# A nanobody against a Bacillales superoxide dismutase family protein

An exposed protein strand offers backbone hydrogen bonds, but water already satisfies them, so a binder has to replace that water while fitting the charged and nonpolar side chains nearby. That is the problem at this site on a superoxide dismutase family protein from Bacillales. The structures and binding outcomes described here are all computed, with no laboratory measurement behind them.

Target sequence: MIVTGLLVMAGFTLANTSNVVVEETSKVDSFPYHITTTHLDLYNRNGDVIGVAGLVQMGKHVIVKVEASGLTPGKHGFHVHENPITNGDFTTAGAHFNPTNKKHGHDNPKGAHLGDMPNLVADKDGKVDEAVILEDVSLEKGVRNSILGKSLIIHAKEDDLKTDPSGDSGDRVAGGNIPQ

Starting nanobody: DVQLVESGGGLVQPGGSLRLSCAASGFTFRLLLMGWFRQAPGKEREFIGAINPPSGTKYYAVSEKGRFTISRDNSKNTLYLQMNSLRPEDTAVYYCAAAFRLSRTVDLPIHYDYWGQGTLVTVSS

Modelled complex:
Amino acid sequence: MIVTGLLVMAGFTLANTSNVVVEETSKVDSFPYHITTTHLDLYNRNGDVIGVAGLVQMGKHVIVKVEASGLTPGKHGFHVHENPITNGDFTTAGAHFNPTNKKHGHDNPKGAHLGDMPNLVADKDGKVDEAVILEDVSLEKGVRNSILGKSLIIHAKEDDLKTDPSGDSGDRVAGGNIPQ
Amino acid sequence: DVQLVESGGGLVQPGGSLRLSCAASGFTFRLLLMGWFRQAPGKEREFIGAINPPSGTKYYAVSEKGRFTISRDNSKNTLYLQMNSLRPEDTAVYYCAAAFRLSRTVDLPIHYDYWGQGTLVTVSS
Repeated sequence: MIVTGLLVMAGFTLANTSNVVVEETSKVDSFPYHITTTHLDLYNRNGDVIGVAGLVQMGKHVIVKVEASGLTPGKHGFHVHENPITNGDFTTAGAHFNPTNKKHGHDNPKGAHLGDMPNLVADKDGKVDEAVILEDVSLEKGVRNSILGKSLIIHAKEDDLKTDPSGDSGDRVAGGNIPQ
Repeated sequence: DVQLVESGGGLVQPGGSLRLSCAASGFTFRLLLMGWFRQAPGKEREFIGAINPPSGTKYYAVSEKGRFTISRDNSKNTLYLQMNSLRPEDTAVYYCAAAFRLSRTVDLPIHYDYWGQGTLVTVSS
């Protein structure tokens, strides 16, 4: 039992660890999290639901909102793969979605795959609650840059954003299928 | 290629002011979370402030509120930090950082994927 008066807590309380203030008033995070074009569950290797991804078309880009848990703390590679996941086997997802025939990573001069995204960041409790931006893809059927019917894959390790073909991000540890 | 380049650092007397700039190239700038950090010798990289896309909501370290102002000009692809009432303790290398994300946890370096090389600010008489 941790008593609230115990000073051995190393300068943190579980309820109030932020040293950040908002100076200018805007509507809370002006991105409308409750409005999505589509969504999908994210599963681990055991088939357990660990989270949800919501996708919203914003002009020529897609915003990918992720709420998940059960990840190791730190950065995780996160990509759109060219095929849906079948039978819970993440290897069936194939390679990164790459209709433009480029190399991996936004830091690669010859990159990036259209399926390449920023790393997800899992906090010290293994939780993700953030949105990342996927450039130049579509949630429209019948176009070459459509991600409908593809898959999202979370990798075990950090994507270095430059090393072909997957940023040295390691094994596929979670994922889900983007509805058609 | 993507790049962040800081400028505006230099020597300033205590009580003085400086304005730092961060020029961004190769990005869709209006989609970036942008932040300022600093690092004094022998210390960890310290959060100063950030500005989220697309609304431009500003976040500051509690310790820096009232002295420093973050802003951006999307037409010039440039992030700014106005620093007033400078003290010797503000001596550090100042870094611009960016990521294509929306986050409320803006104060941790791990949330930023791109970093400039830094600009040195020295506050000394």

Residues are numbered sequentially along each chain, without an antibody numbering scheme. The nanobody's CDR3 loop pairs with the target backbone at A131 and I133, while CDR2 and the adjoining framework pair with target N19, V21 and E23. Each mutant is built on and compared with the baseline, the best design so far.

## The middle of CDR3

What does R101Y do in CDR3?

Its predicted effect is negative. Binder R101 forms a salt bridge with target E130, hydrogen bonds to the backbone of N119 and rests against V132. With tyrosine, the nanobody cannot be placed reliably, probably because a neutral ring cannot reproduce arginine's charge and flexible reach.

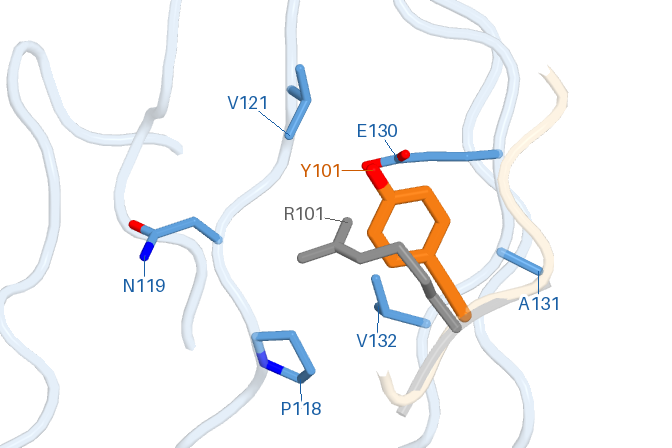
R101Y is overlaid on the baseline's pose, with the old side chain gray, the new one orange and target residues, including N119, E130 and V132, blue. These views use one predicted model apiece and draw its polar contacts as dashes; the text counts only contacts that most of the models share.

How does the neighbouring substitution L102E fare?

The predicted effect is neutral, and leucine stays. Binder L102 touches target F31 and A131 and makes a backbone hydrogen bond with A131. Glutamate keeps only the hydrogen bond, suggesting that leucine's side-chain contacts contribute little.

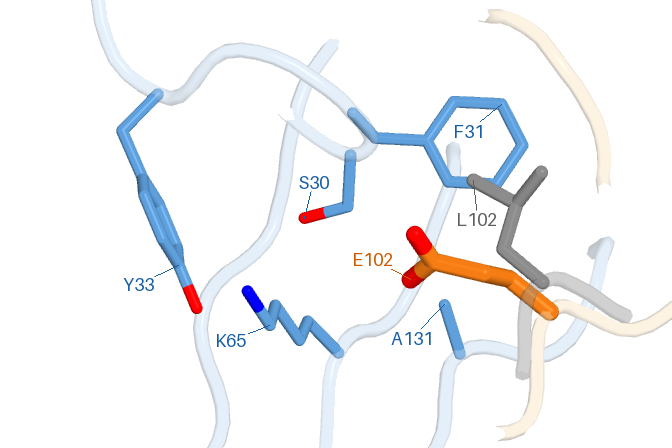
L102E is shown with target F31, Y33 and A131.

What happens when V106W enlarges a CDR3 side chain?

The effect is predicted to be negative. Binder V106 has no lasting contact with the target, and the mutant yields no dependable complex, so contacts do not explain the result. Tryptophan's bulk may disturb the loop's shape.

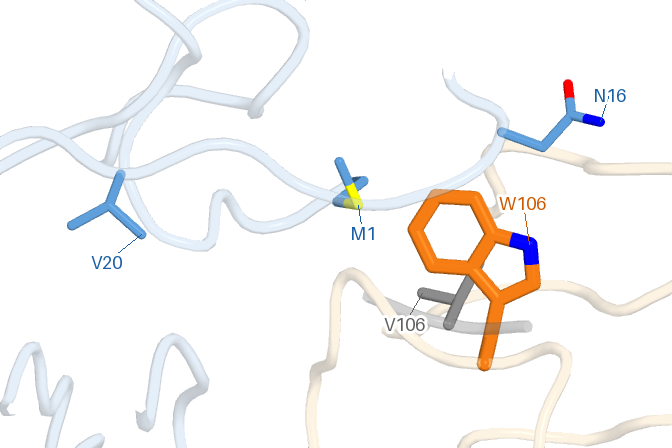
V106W appears with target M1, N16 and V20.

And R104Y, in the same loop?

This substitution also has a negative predicted effect. Binder R104 forms a salt bridge with target D129, which tyrosine cannot make. Losing that attraction is a plausible cause, although the mutant's placement is too uncertain to show what the ring does.

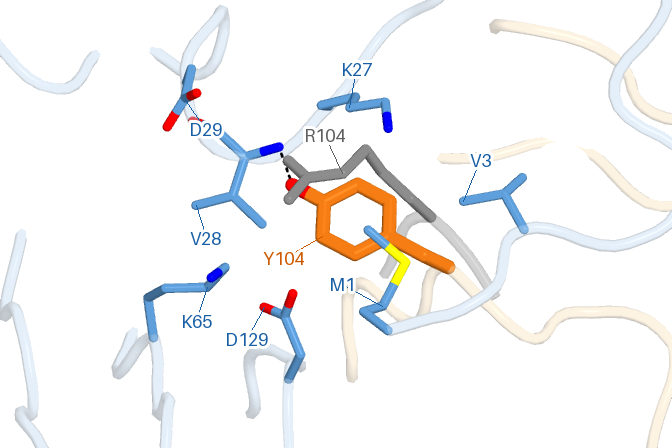
R104Y is drawn with target residues including D29, K65 and D129.

## CDR2 and the C-terminal side of CDR3

What comes of K58I+Y114R, which changes CDR2 and CDR3 together?

The pair's predicted effect is negative. Binder K58 shares a backbone hydrogen bond with target E23, while binder Y114 only grazes target H106 and D107. The mutant has no trustworthy bound arrangement, and neither substitution can be blamed separately.

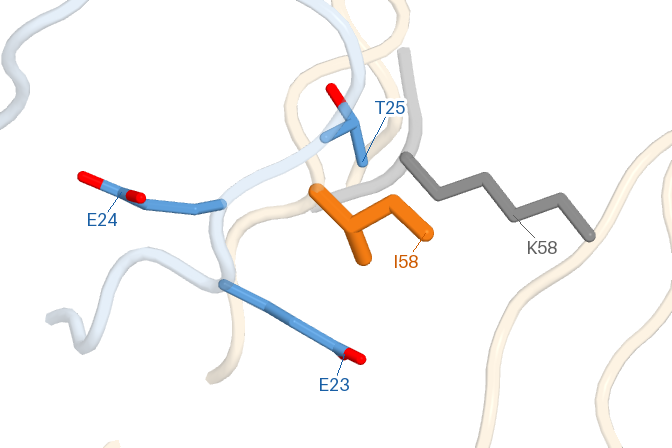
K58I is shown with target E23, E24 and T25.

How does CDR3 respond to D107E+D113S?

The predicted effect is negative here too. Binder D107 lies against target V20, and binder D113 forms a salt bridge with target K75 while touching L161. One substitution lengthens an acidic side chain and the other removes a charge. Either could account for the mutant's poorly defined complex.

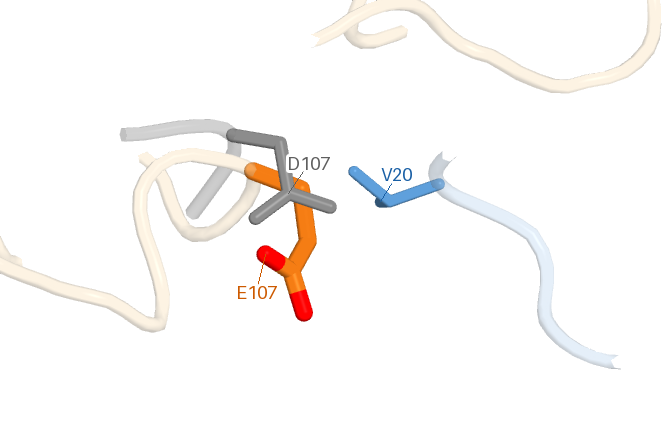
D107E is shown with target V20.

What about D113N alone?

It has a negative predicted effect, so the starting design remains the baseline. Asparagine is close to aspartate in size but cannot form the salt bridge with target K75, and no reliable complex emerges. Because the shape changes so little, charge is probably what matters.

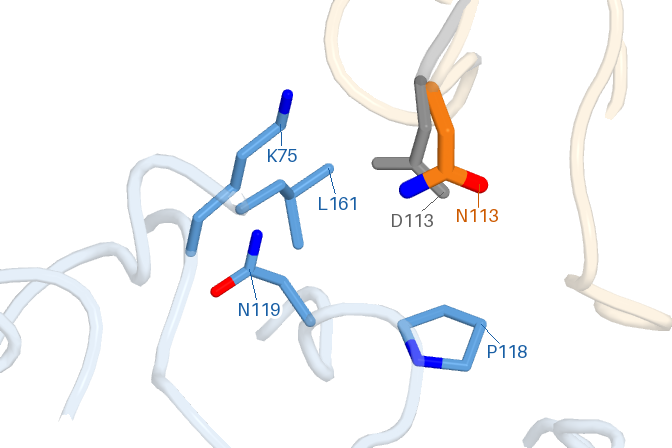
D113N is overlaid on the baseline's pose with target K75, P118, N119 and L161.

## CDR3 along the target strand

What follows when L102I moves the branch in a side chain?

The predicted effect is positive, and this mutant becomes the baseline. Binder I102 keeps the backbone hydrogen bond with target A131 and the contact with F31, while its side chain meets target I63 in place of A131. Since glutamate does about as well as leucine, the gain probably reflects isoleucine's particular shape, including the beta branching that suits strands, more than hydrophobicity alone.

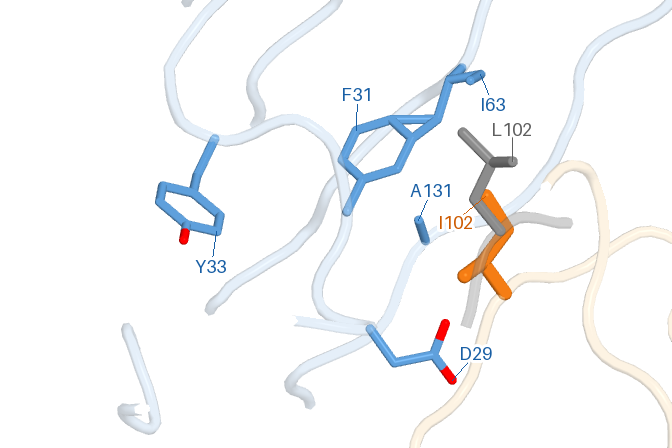
L102I appears with target F31, Y33, I63 and A131.

What does isoleucine do one position earlier, in R101I?

Here the predicted effect is strongly negative. Its side chain can supply neither the salt bridge to target E130 nor the hydrogen bond to N119, and the nanobody's placement becomes uncertain. Together with R101Y, this suggests that nonpolar bulk near target V132 cannot replace arginine's polar contacts.

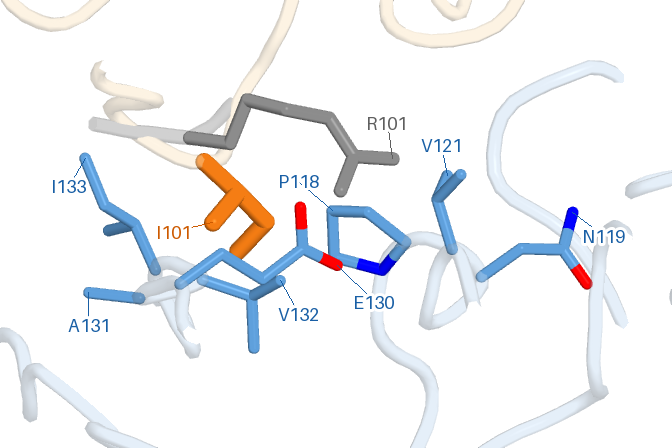
R101I is overlaid on the baseline's pose with target residues including N119, E130 and V132.

How does S103R+H111Y compare with the baseline?

Its predicted effect is strongly positive, and both substitutions are carried forward. Binder S103 has no persistent partner, whereas R103 lies along target E130 and forms a salt bridge with it. Binder Y111 keeps histidine's contact with target V121 but gives up its hydrogen bond to E130.

The nanobody also shifts. Its R30 meets target F31, its F100 settles against target I133, and its R101 approaches the like charge of target K75. Contacts from binder R101 to target V132 and from binder I102 to target F31 are lost. The new salt bridge is an appealing explanation, but its contribution cannot be separated from the tyrosine or the shift.

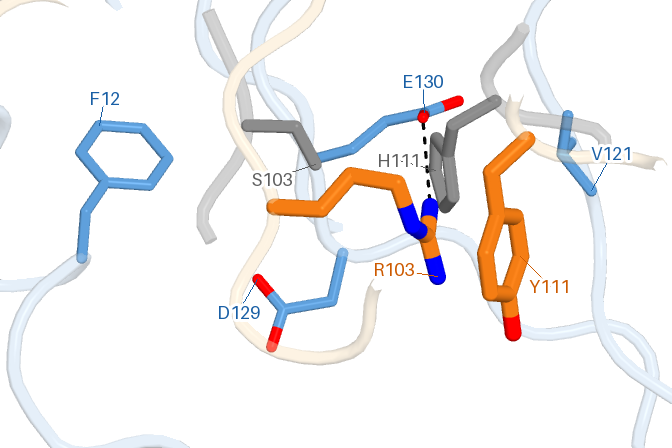
S103R+H111Y is shown with target F12, V121, D129 and E130.

## CDR2 and the N-terminal side of CDR3

What does K58Y do in CDR2?

The substitution has a negative predicted effect. The backbone hydrogen bond with target E23 survives, but tyrosine leans on target T25, whereas lysine lies along E23. Binder P54 also loses touch with target M58. A flexible, positive side chain may suit this acidic stretch better than a ring.

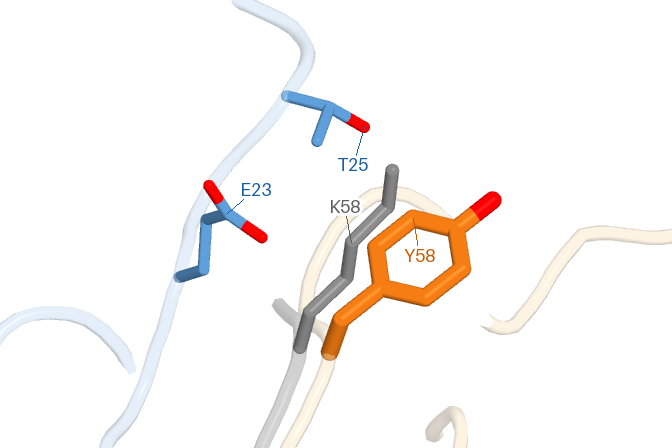
K58Y is drawn with target E23 and T25.

What happens when F100K exchanges a ring for a charge in CDR3?

The effect is predicted to be positive, and K100 joins the baseline. Like phenylalanine, lysine touches target I133 and bonds to its backbone, but it also reaches target E135 and forms a salt bridge. Its hydrocarbon stem and charged tip seem suited to this mixed surface. Elsewhere, binder F27 gains contact with target I133 and E135, while binder R30, L31 and P54 part from target F31, H61 and M58, respectively.

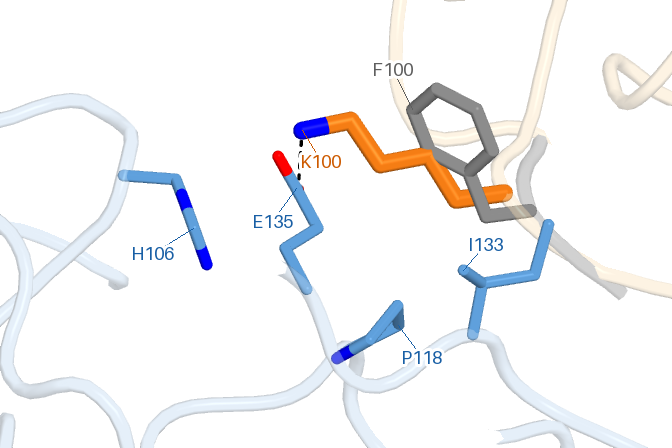
F100K appears with target H106, P118, I133 and E135.

How does K100R, which keeps that charge, fare?

Its predicted effect is negative. Arginine retains the interactions with target I133 and the salt bridge to E135, and adds a hydrogen bond and close contact with target H106. Binder L31 regains target H61, and binder Y114 hydrogen bonds to target D107. These additions do not explain the decline, though arginine's loss of lysine's snug fit against E135 may contribute.

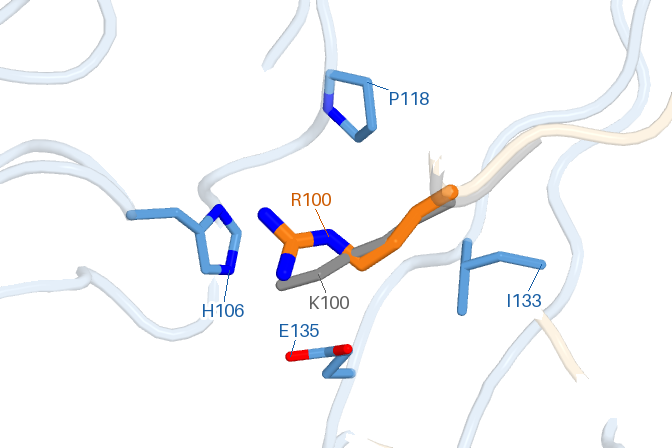
K100R is shown with target H106, P118, I133 and E135.

What if S55G removes a side chain from CDR2?

The predicted effect is roughly neutral, so serine is retained. Binder S55 has a backbone hydrogen bond to target T25 and touches S30, whereas glycine bonds to the backbone of target D29. Binder G56 takes up bonding to T25, binder P54 meets D29 and S30, and binder K58 no longer lies along target E23. The loop appears to trade one set of contacts for a comparable one.

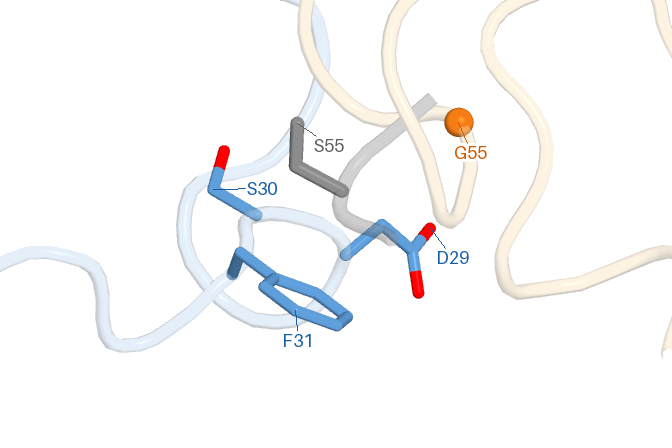
S55G is drawn with target D29, S30 and F31.

What does an aromatic ring do in I102F?

There is little predicted change, and isoleucine stays. In the current baseline, binder I102 touches target F31 and Y33, and its backbone hydrogen bonds to Y33 and A131. Phenylalanine loses the bond to Y33 but extends to target I63, A131 and I133. Binder D1 also bonds to target H106, and binder R101 regains target V132. The broader contact brings no clear predicted benefit.

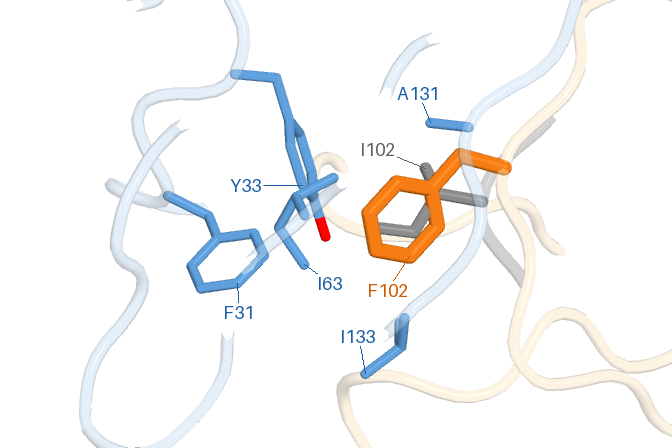
I102F appears with target F31, Y33, I63, A131 and I133.

What results from changing adjacent residues with K100F+R101S?

The pair has a strongly negative predicted effect. Binder F100 merely brushes target P118, V132 and I133, without lysine's backbone bond to I133 or salt bridge to E135. Binder S101 hydrogen bonds to target E130 and the A131 backbone, replacing arginine's salt bridge and its bond to N119. Binder F27 leaves target I133 and E135, although binder R104 gains a salt bridge with target D129. The loss of both charges probably matters, but their shares are unresolved.

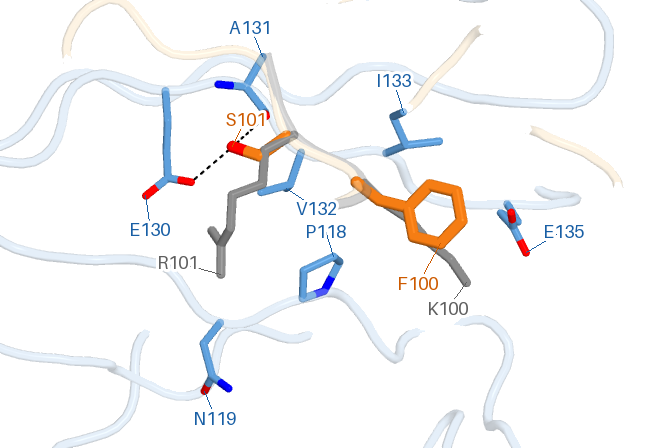
K100F+R101S is shown with target residues including N119, E130, I133 and E135.

## The whole interface

The best design carries F100K+L102I+S103R+H111Y. Relative to the start, the combined predicted effect is strongly positive, and the interface is modelled with confidence.

Its sequence: DVQLVESGGGLVQPGGSLRLSCAASGFTFRLLLMGWFRQAPGKEREFIGAINPPSGTKYYAVSEKGRFTISRDNSKNTLYLQMNSLRPEDTAVYYCAAAKRIRRTVDLPIYYDYWGQGTLVTVSS

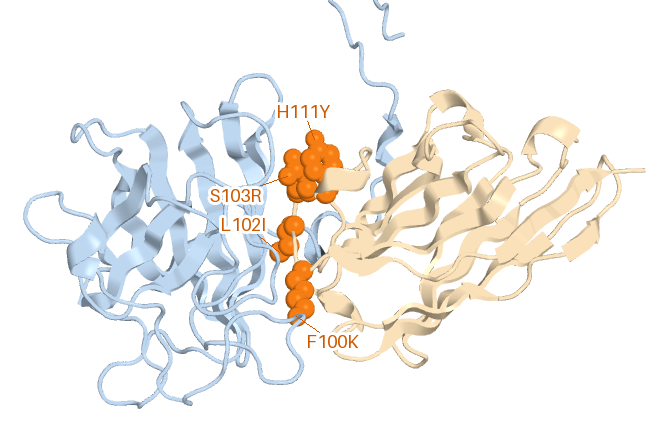
The final complex shows the target in pale blue and the binder in pale orange, with side chains that differ from the start as orange spheres.

The predictions favor a CDR3 that pairs with the target backbone and complements the surrounding charges. On the binder, that means lysine at 100 for target E135, arginine at 101 for target E130 and N119, and aspartate at 113 for target K75. Isoleucine is preferred at binder position 102, beside target F31 and Y33. Binder R103 and Y111 are favored as a pair, facing target E130 and V121. Outside CDR3, binder K58, Y60 and V62 maintain backbone pairing with target E23, V21 and N19, although only K58 is varied here.

The predictions disfavor removing the charge at binder positions 101 or 113, placing tyrosine at 58 or 104, putting tryptophan at 106, or exchanging lysine for arginine at 100. Extra contacts alone are a poor guide, since the larger side chains at 100 and 102 reach more of the target without improving predicted binding over lysine and isoleucine.